A tyrosine, the only aromatic residue of the site, lies on a strand beside helices in the target, prefoldin subunit 6 from Demospongiae. The binder was a nanobody, numbered here sequentially along its chain, as is the target. All structures and binding effects were computed, not measured.

Target sequence: MASLKEKEKVLQDEIEKFKDIQKDIQKCVSKRKQLEGQLTENKTVKEEMDVLEDDAVVYKLIGPALIKQELSEAKDTVVKRLDFIAREISSCEDLYKEYEKKQEGMTEKLAKLQQEYQKAVIAAGGGMMKK

Starting nanobody: QVQLVESGGGLVQAGGSLRLSCAASGSTFRNSDMGWYRQAPGKQRELVATILASGVPDYADSVKGRFTISRDNAKNTVYLQMNSLKPEDTAVYYCRHAAFLGDFVLEYWGQGTQVTVSS

The starting design engaged the target through CDR3. Binder Asp103, Val105 and Glu107 made backbone hydrogen bonds to target Leu61, Tyr59 and Val57, respectively, and Asp103 formed a salt bridge with target Arg81. Binder Phe104 sat among target Met49, Lys60, Ala74, Thr77 and Val78.

## Variant 1: T28I+L106F

What T28I+L106F produced was tighter predicted binding, and it became the parent, the design on which further changes were made. In CDR3, Leu106 had packed against target Val58, whereas the larger phenylalanine also reached Glu48, Met49 and Leu52. In CDR1, Ile28 met target Glu48, where threonine had made no stable contact. Either gain may have outweighed the loss of binder Glu107's backbone bond.

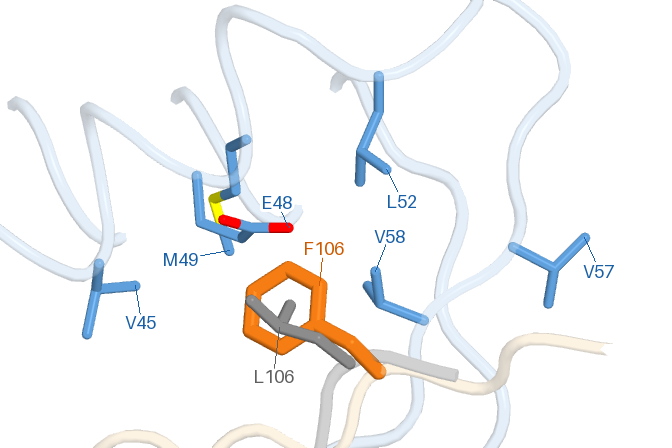
L106F beside target Glu48, Met49, Leu52 and Val58, with the old side chain gray, the new one orange and target residues blue. In every panel, a dashed line is a polar contact in that particular model; the text follows the consensus of the predictions, so the two can differ.

## Variant 2: D58N+V105A

The D58N+V105A change compromised predicted affinity. Binder Asp58, in CDR2, had no stable target contact, while Val105 lay against target Leu66. Alanine offers less packing surface, but the variant could not be placed reliably, so the cause remained uncertain.

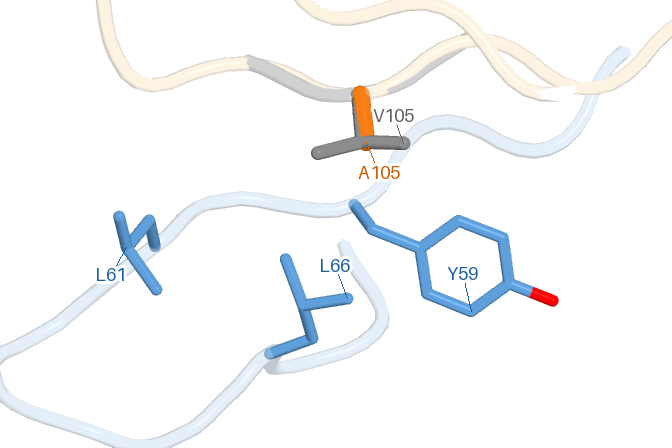
V105A with target Tyr59, Leu61 and Leu66.

## Variant 3: M34P+V105A

M34P+V105A probably impaired binding, according to the prediction, and was set aside. Again no dependable structure emerged. Binder Met34, in CDR1, had not engaged the target, but proline there may have disturbed the fold, alongside any cost of shortening Val105.

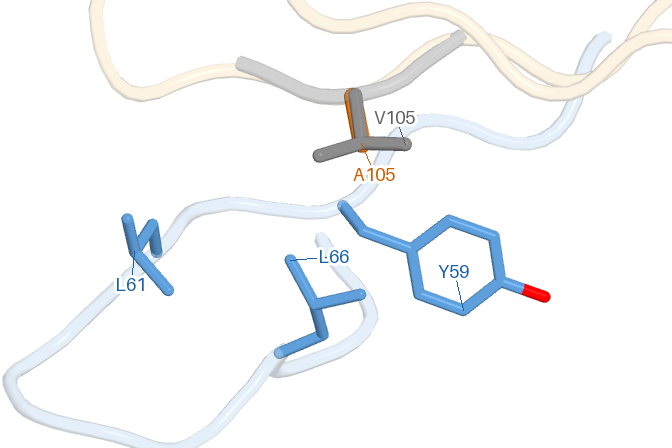
V105A near target Tyr59, Leu61 and Leu66.

## Variant 4: A53V+F106L

Next came A53V+F106L, predicted to bind about as tightly as the parent, which was kept. Binder Leu106 held target Leu52 and Val58 but gave up Glu48 and Met49, while position 53, in CDR2, stayed out of contact. A new hydrogen bond from binder Ser27 to target Glu48 may have compensated, or the ring may have mattered little.

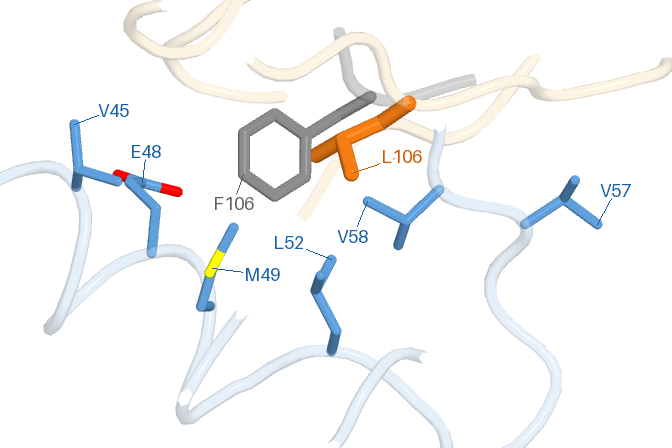
F106L among target Glu48, Met49, Leu52 and Val58.

## Variant 5: I28T+F104L

What I28T+F104L produced was far weaker predicted binding. In the parent, Ile28 touched target Glu48, and Phe104 occupied a largely hydrophobic pocket of target Val45, Met49, Lys60, Ala74 and Val78. Leucine plausibly underfilled it, although without a trustworthy structure or a single-change comparison that remained an inference.

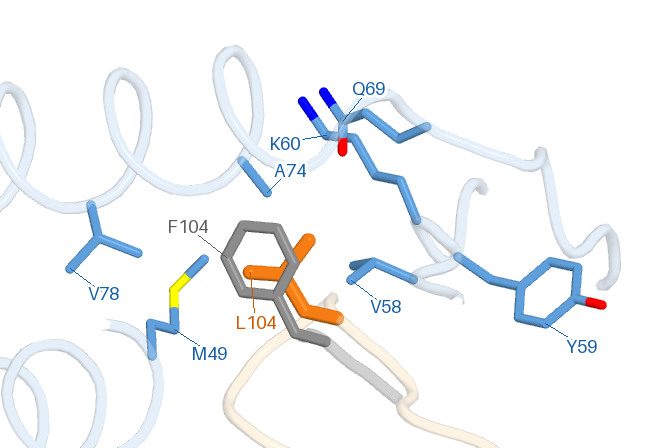
F104L with target Met49, Lys60, Ala74 and Val78.

## Variant 6: A99Y+F100Y+F104W

The A99Y+F100Y+F104W change boosted predicted affinity and was carried forward. Binder Trp104 kept phenylalanine's contacts and added target Val58, Gln69 and Thr77, suggesting that the broader indole filled the pocket better. Also in CDR3, Tyr99 reached target Glu48, which alanine had not, and Tyr100 settled against target Leu61, which phenylalanine had only grazed. All three could have contributed.

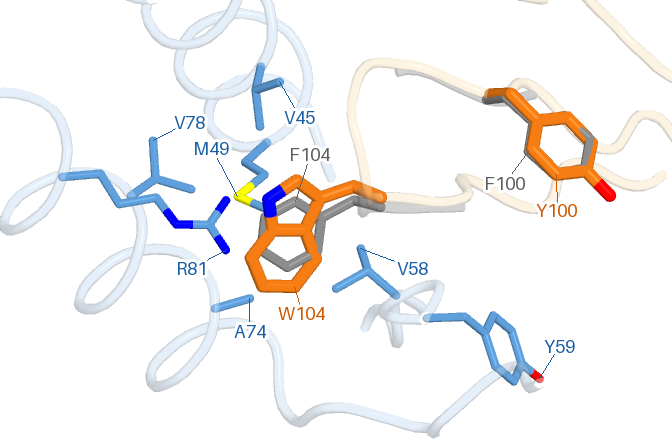
F104W and F100Y with target Val45, Met49, Val58, Ala74 and Val78.

## Variant 7: W104Y+F106L

W104Y+F106L probably impaired binding, as modelled. Binder Tyr104 fell short of target Val45, Gln69 and Thr77, and Leu106 lost target Glu48 and Met49. Since F106L had been tolerated in variant 4, the smaller, more polar ring at 104 was the likelier cause.

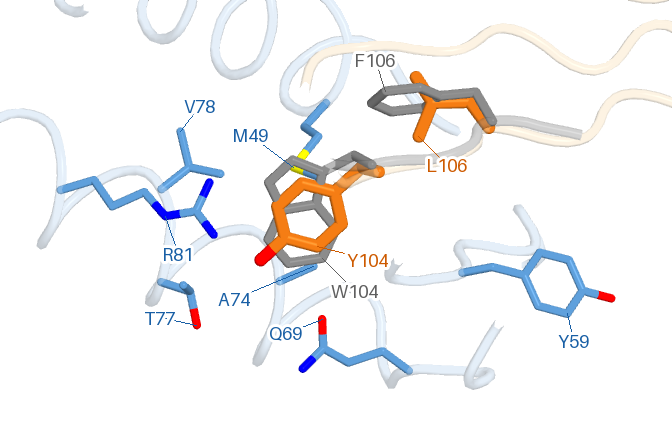
W104Y and F106L with target Met49, Gln69, Thr77 and Val78.

## Variant 8: W104F+Y108H

With W104F+Y108H, the result was a looser predicted binder than the parent. Binder Phe104 gave up target Val58, Gln69 and Thr77. At the end of CDR3, Tyr108 had hydrogen-bonded to target Glu48, which the shorter histidine only brushed. Either loss could explain the decline.

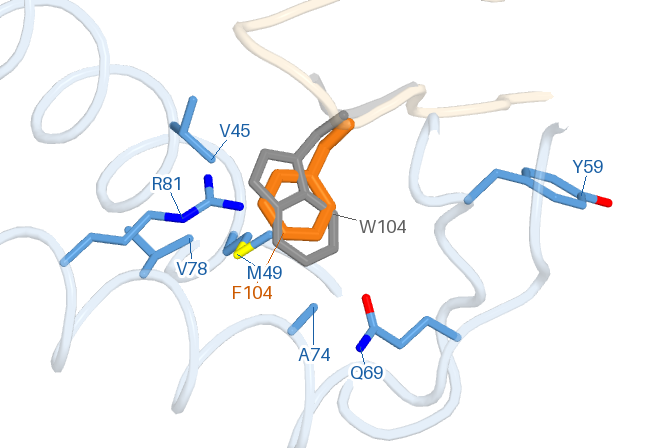
W104F among target Val45, Met49, Gln69 and Val78.

## Variant 9: A53I+D58N

What A53I+D58N produced was tighter computed binding, making it the new parent. Neither CDR2 position made a stable target contact before or after, so the contacts did not explain the gain.

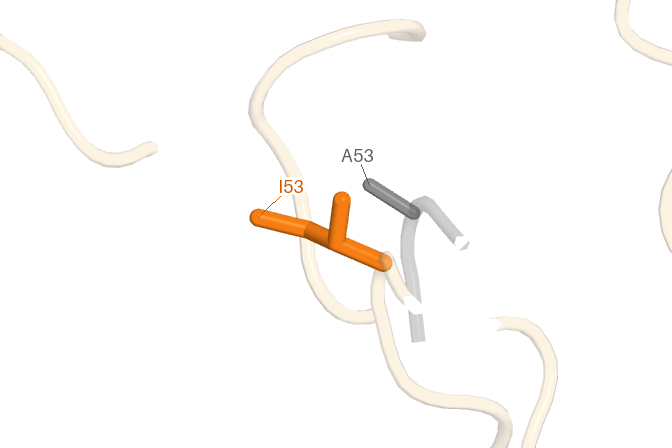
A53I, with no target residue near enough to be drawn.

## Variant 10: W104Y+V105L

The W104Y+V105L change reduced predicted affinity. Binder Leu105 preserved valine's backbone bond to target Tyr59 and its contact with Leu66. Binder Tyr104 hydrogen-bonded to target Gln69 but lost Val45 and Thr77, and binder Asp103 lost a salt bridge the parent had to target Lys60. The new bond apparently did not replace tryptophan's bulk.

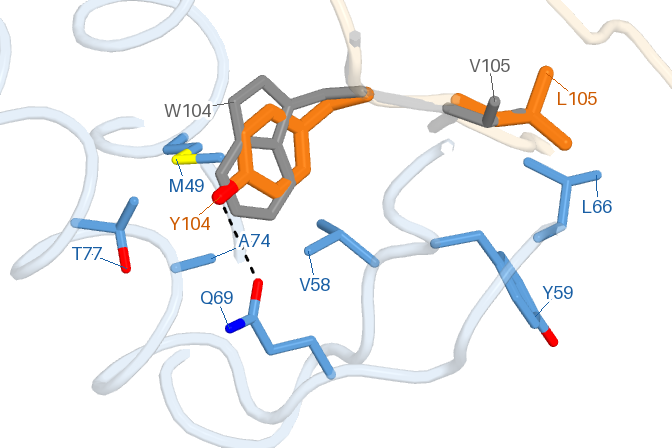
W104Y and V105L with target Tyr59, Leu66, Gln69 and Thr77.

## Variant 11: A98L+V105A

A98L+V105A probably improved binding, by the prediction, and became the parent. In CDR3, Leu98 lay against target Tyr59, which alanine had not reached. Binder Ala105 lost target Leu66 but kept its backbone bond, Glu107 regained its bond to target Val57, and Trp104 traded target Val58 for Tyr59. V105A had featured in two poorer variants, so its effect may have depended on context, or its partners may have decided all three results.

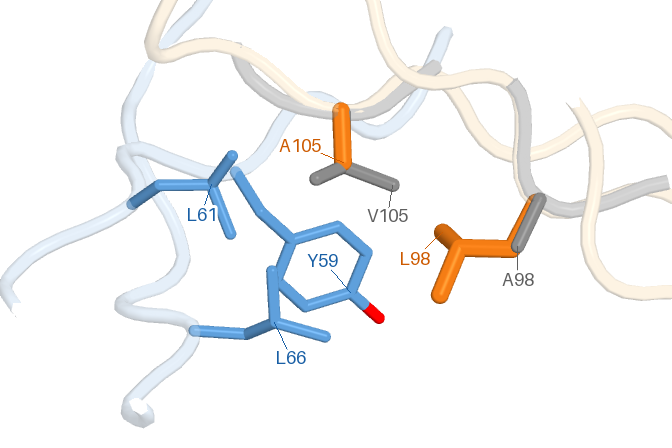
V105A and A98L with target Tyr59, Leu61 and Leu66.

## Variant 12: L101T+D103E

When L101T+D103E was evaluated, it proved a looser predicted binder than the parent. In CDR3, Leu101 had covered target Thr44 and Val45, while threonine kept only Val45. Binder Asp103 had bridged target Lys60 and Arg81, while glutamate paired with Lys60 alone. With charge conserved, side-chain length may have mattered, as may the lost packing.

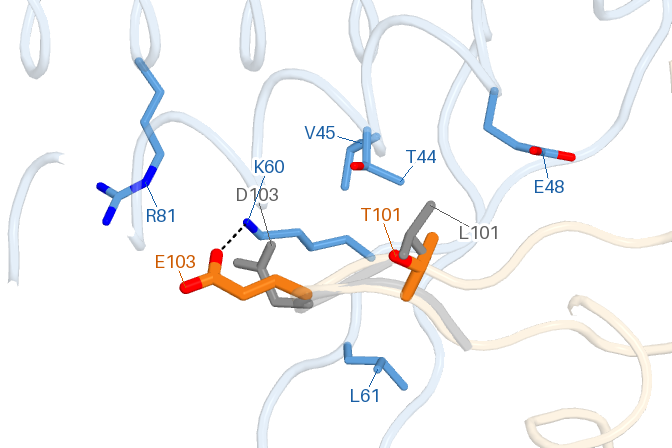
D103E and L101T with target Thr44, Val45, Lys60 and Arg81.

## Variant 13: I28R+Y100R+D103F

What I28R+Y100R+D103F produced was weaker predicted binding. Binder Phe103 kept the backbone bond to target Leu61 but could not form aspartate's salt bridges, and Arg100 only skimmed Leu61, where tyrosine had packed. Binder Arg28 gained a salt bridge to target Glu48, seemingly too little to compensate.

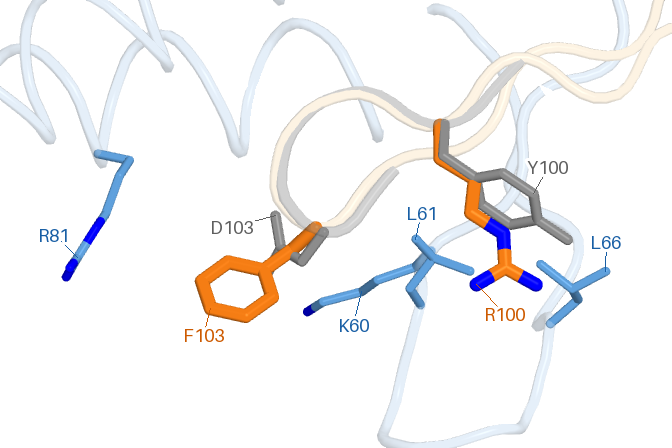
D103F and Y100R with target Lys60, Leu61 and Arg81.

## Variant 14: L101M+G102D+Y108W

The L101M+G102D+Y108W change severely compromised predicted affinity. Binder Met101 packed as leucine had. Replacing CDR3 Gly102 with aspartate added a salt bridge to target Arg81 but put negative charge beside target Glu41, and Trp108 lost tyrosine's hydrogen bond to target Glu48. Repulsion, the missing bond and the loss of glycine's backbone freedom were all plausible costs.

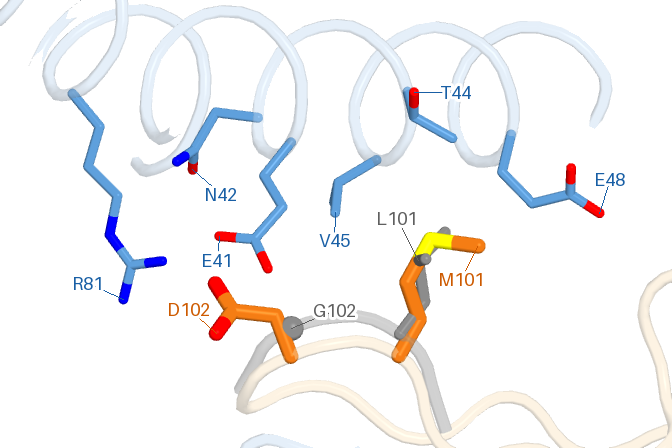
L101M and G102D with target Glu41, Thr44, Val45 and Arg81.

## Variant 15: Y100F+F106W

Y100F+F106W probably made no real difference to modelled binding, and the parent stood. Binder Phe100 still rested on target Leu61, and Trp106 covered the same target residues as phenylalanine. Neither the hydroxyl at 100 nor extra bulk at 106 seemed important.

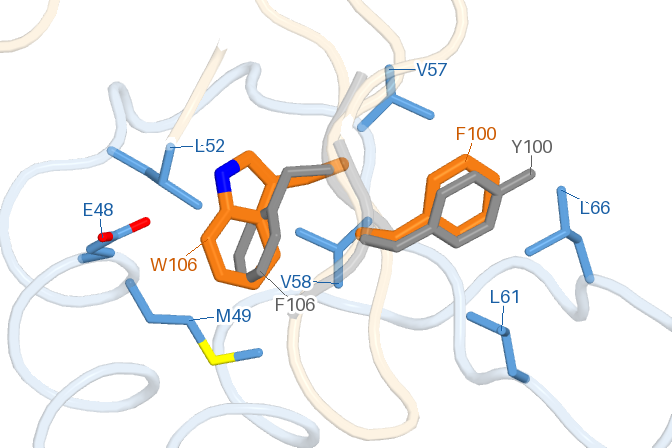
F106W and Y100F with target Met49, Leu52, Val58 and Leu61.

## Variant 16: R96K+L101Y

R96K+L101Y gave a binder predicted to be about as tight as the parent, and was not adopted. Binder Tyr101 kept target Thr44 and Val45 and added Glu41, while CDR3 Lys96 lost arginine's marginal contact with target Tyr59. Binder Asp103 now lay close to target Glu41, and the like charges may have offset the added packing.

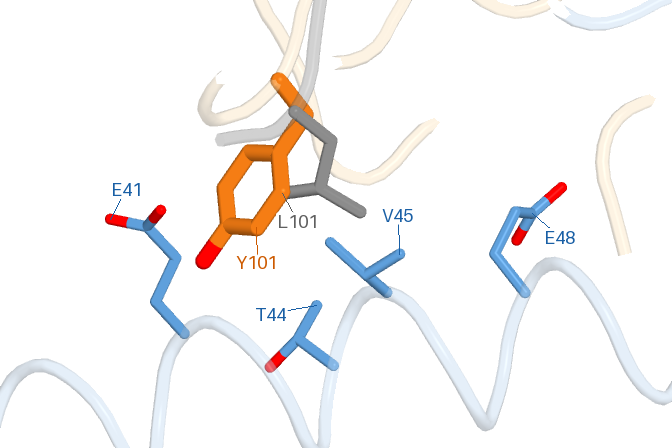
L101Y beside target Glu41, Thr44, Val45 and Glu48.

## Variant 17: L98K+D103V+Y108E

What L98K+D103V+Y108E produced was far weaker predicted binding. Binder Lys98 lost leucine's contact with target Tyr59, and Val103 kept its backbone bond but forfeited the salt bridges to target Lys60 and Arg81. Binder Glu108 faced target Glu48 with a like charge instead of a hydrogen bond. Each plausibly added to the loss.

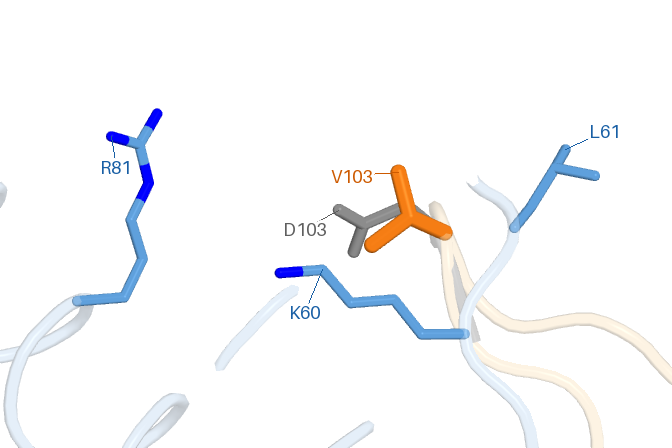
D103V with target Lys60, Leu61 and Arg81.

## The resulting design

Variant 11 was the best overall, predicted to bind far better than the start, with moderate confidence in its modelled interface. It carried T28I+A53I+D58N+A98L+A99Y+F100Y+F104W+V105A+L106F.

Final nanobody: QVQLVESGGGLVQAGGSLRLSCAASGSIFRNSDMGWYRQAPGKQRELVATILISGVPNYADSVKGRFTISRDNAKNTVYLQMNSLKPEDTAVYYCRHLYYLGDWAFEYWGQGTQVTVSS

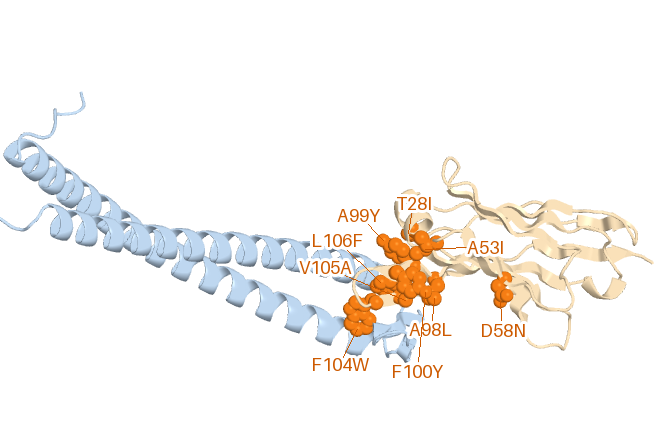
The whole final complex, with the target pale blue, the binder pale orange and side chains that differ from the start as orange spheres.

## What the predictions favored

The predictions favored a CDR3 whose backbone paired with the target strand at Val57, Tyr59 and Leu61. Changes always came in groups, so individual preferences are inferred. The clearest were tryptophan at binder position 104, filling the pocket around target Met49 and Val78, and aspartate at 103, bridging target Lys60 and Arg81. Every variant that replaced either fared worse.

Around that core, the favored binder had leucine at 98 against target Tyr59, an aromatic ring at 100 against target Leu61, and tyrosines at 99 and 108 beside target Glu48. Binder positions 101 and 106 accepted more than one large hydrophobic or aromatic side chain, and alanine sufficed at 105 alongside Leu98. The changes to avoid were shrinking binder residue 104, removing or lengthening the acid at 103, and placing acids at 102 or 108, next to target Glu41 and Glu48.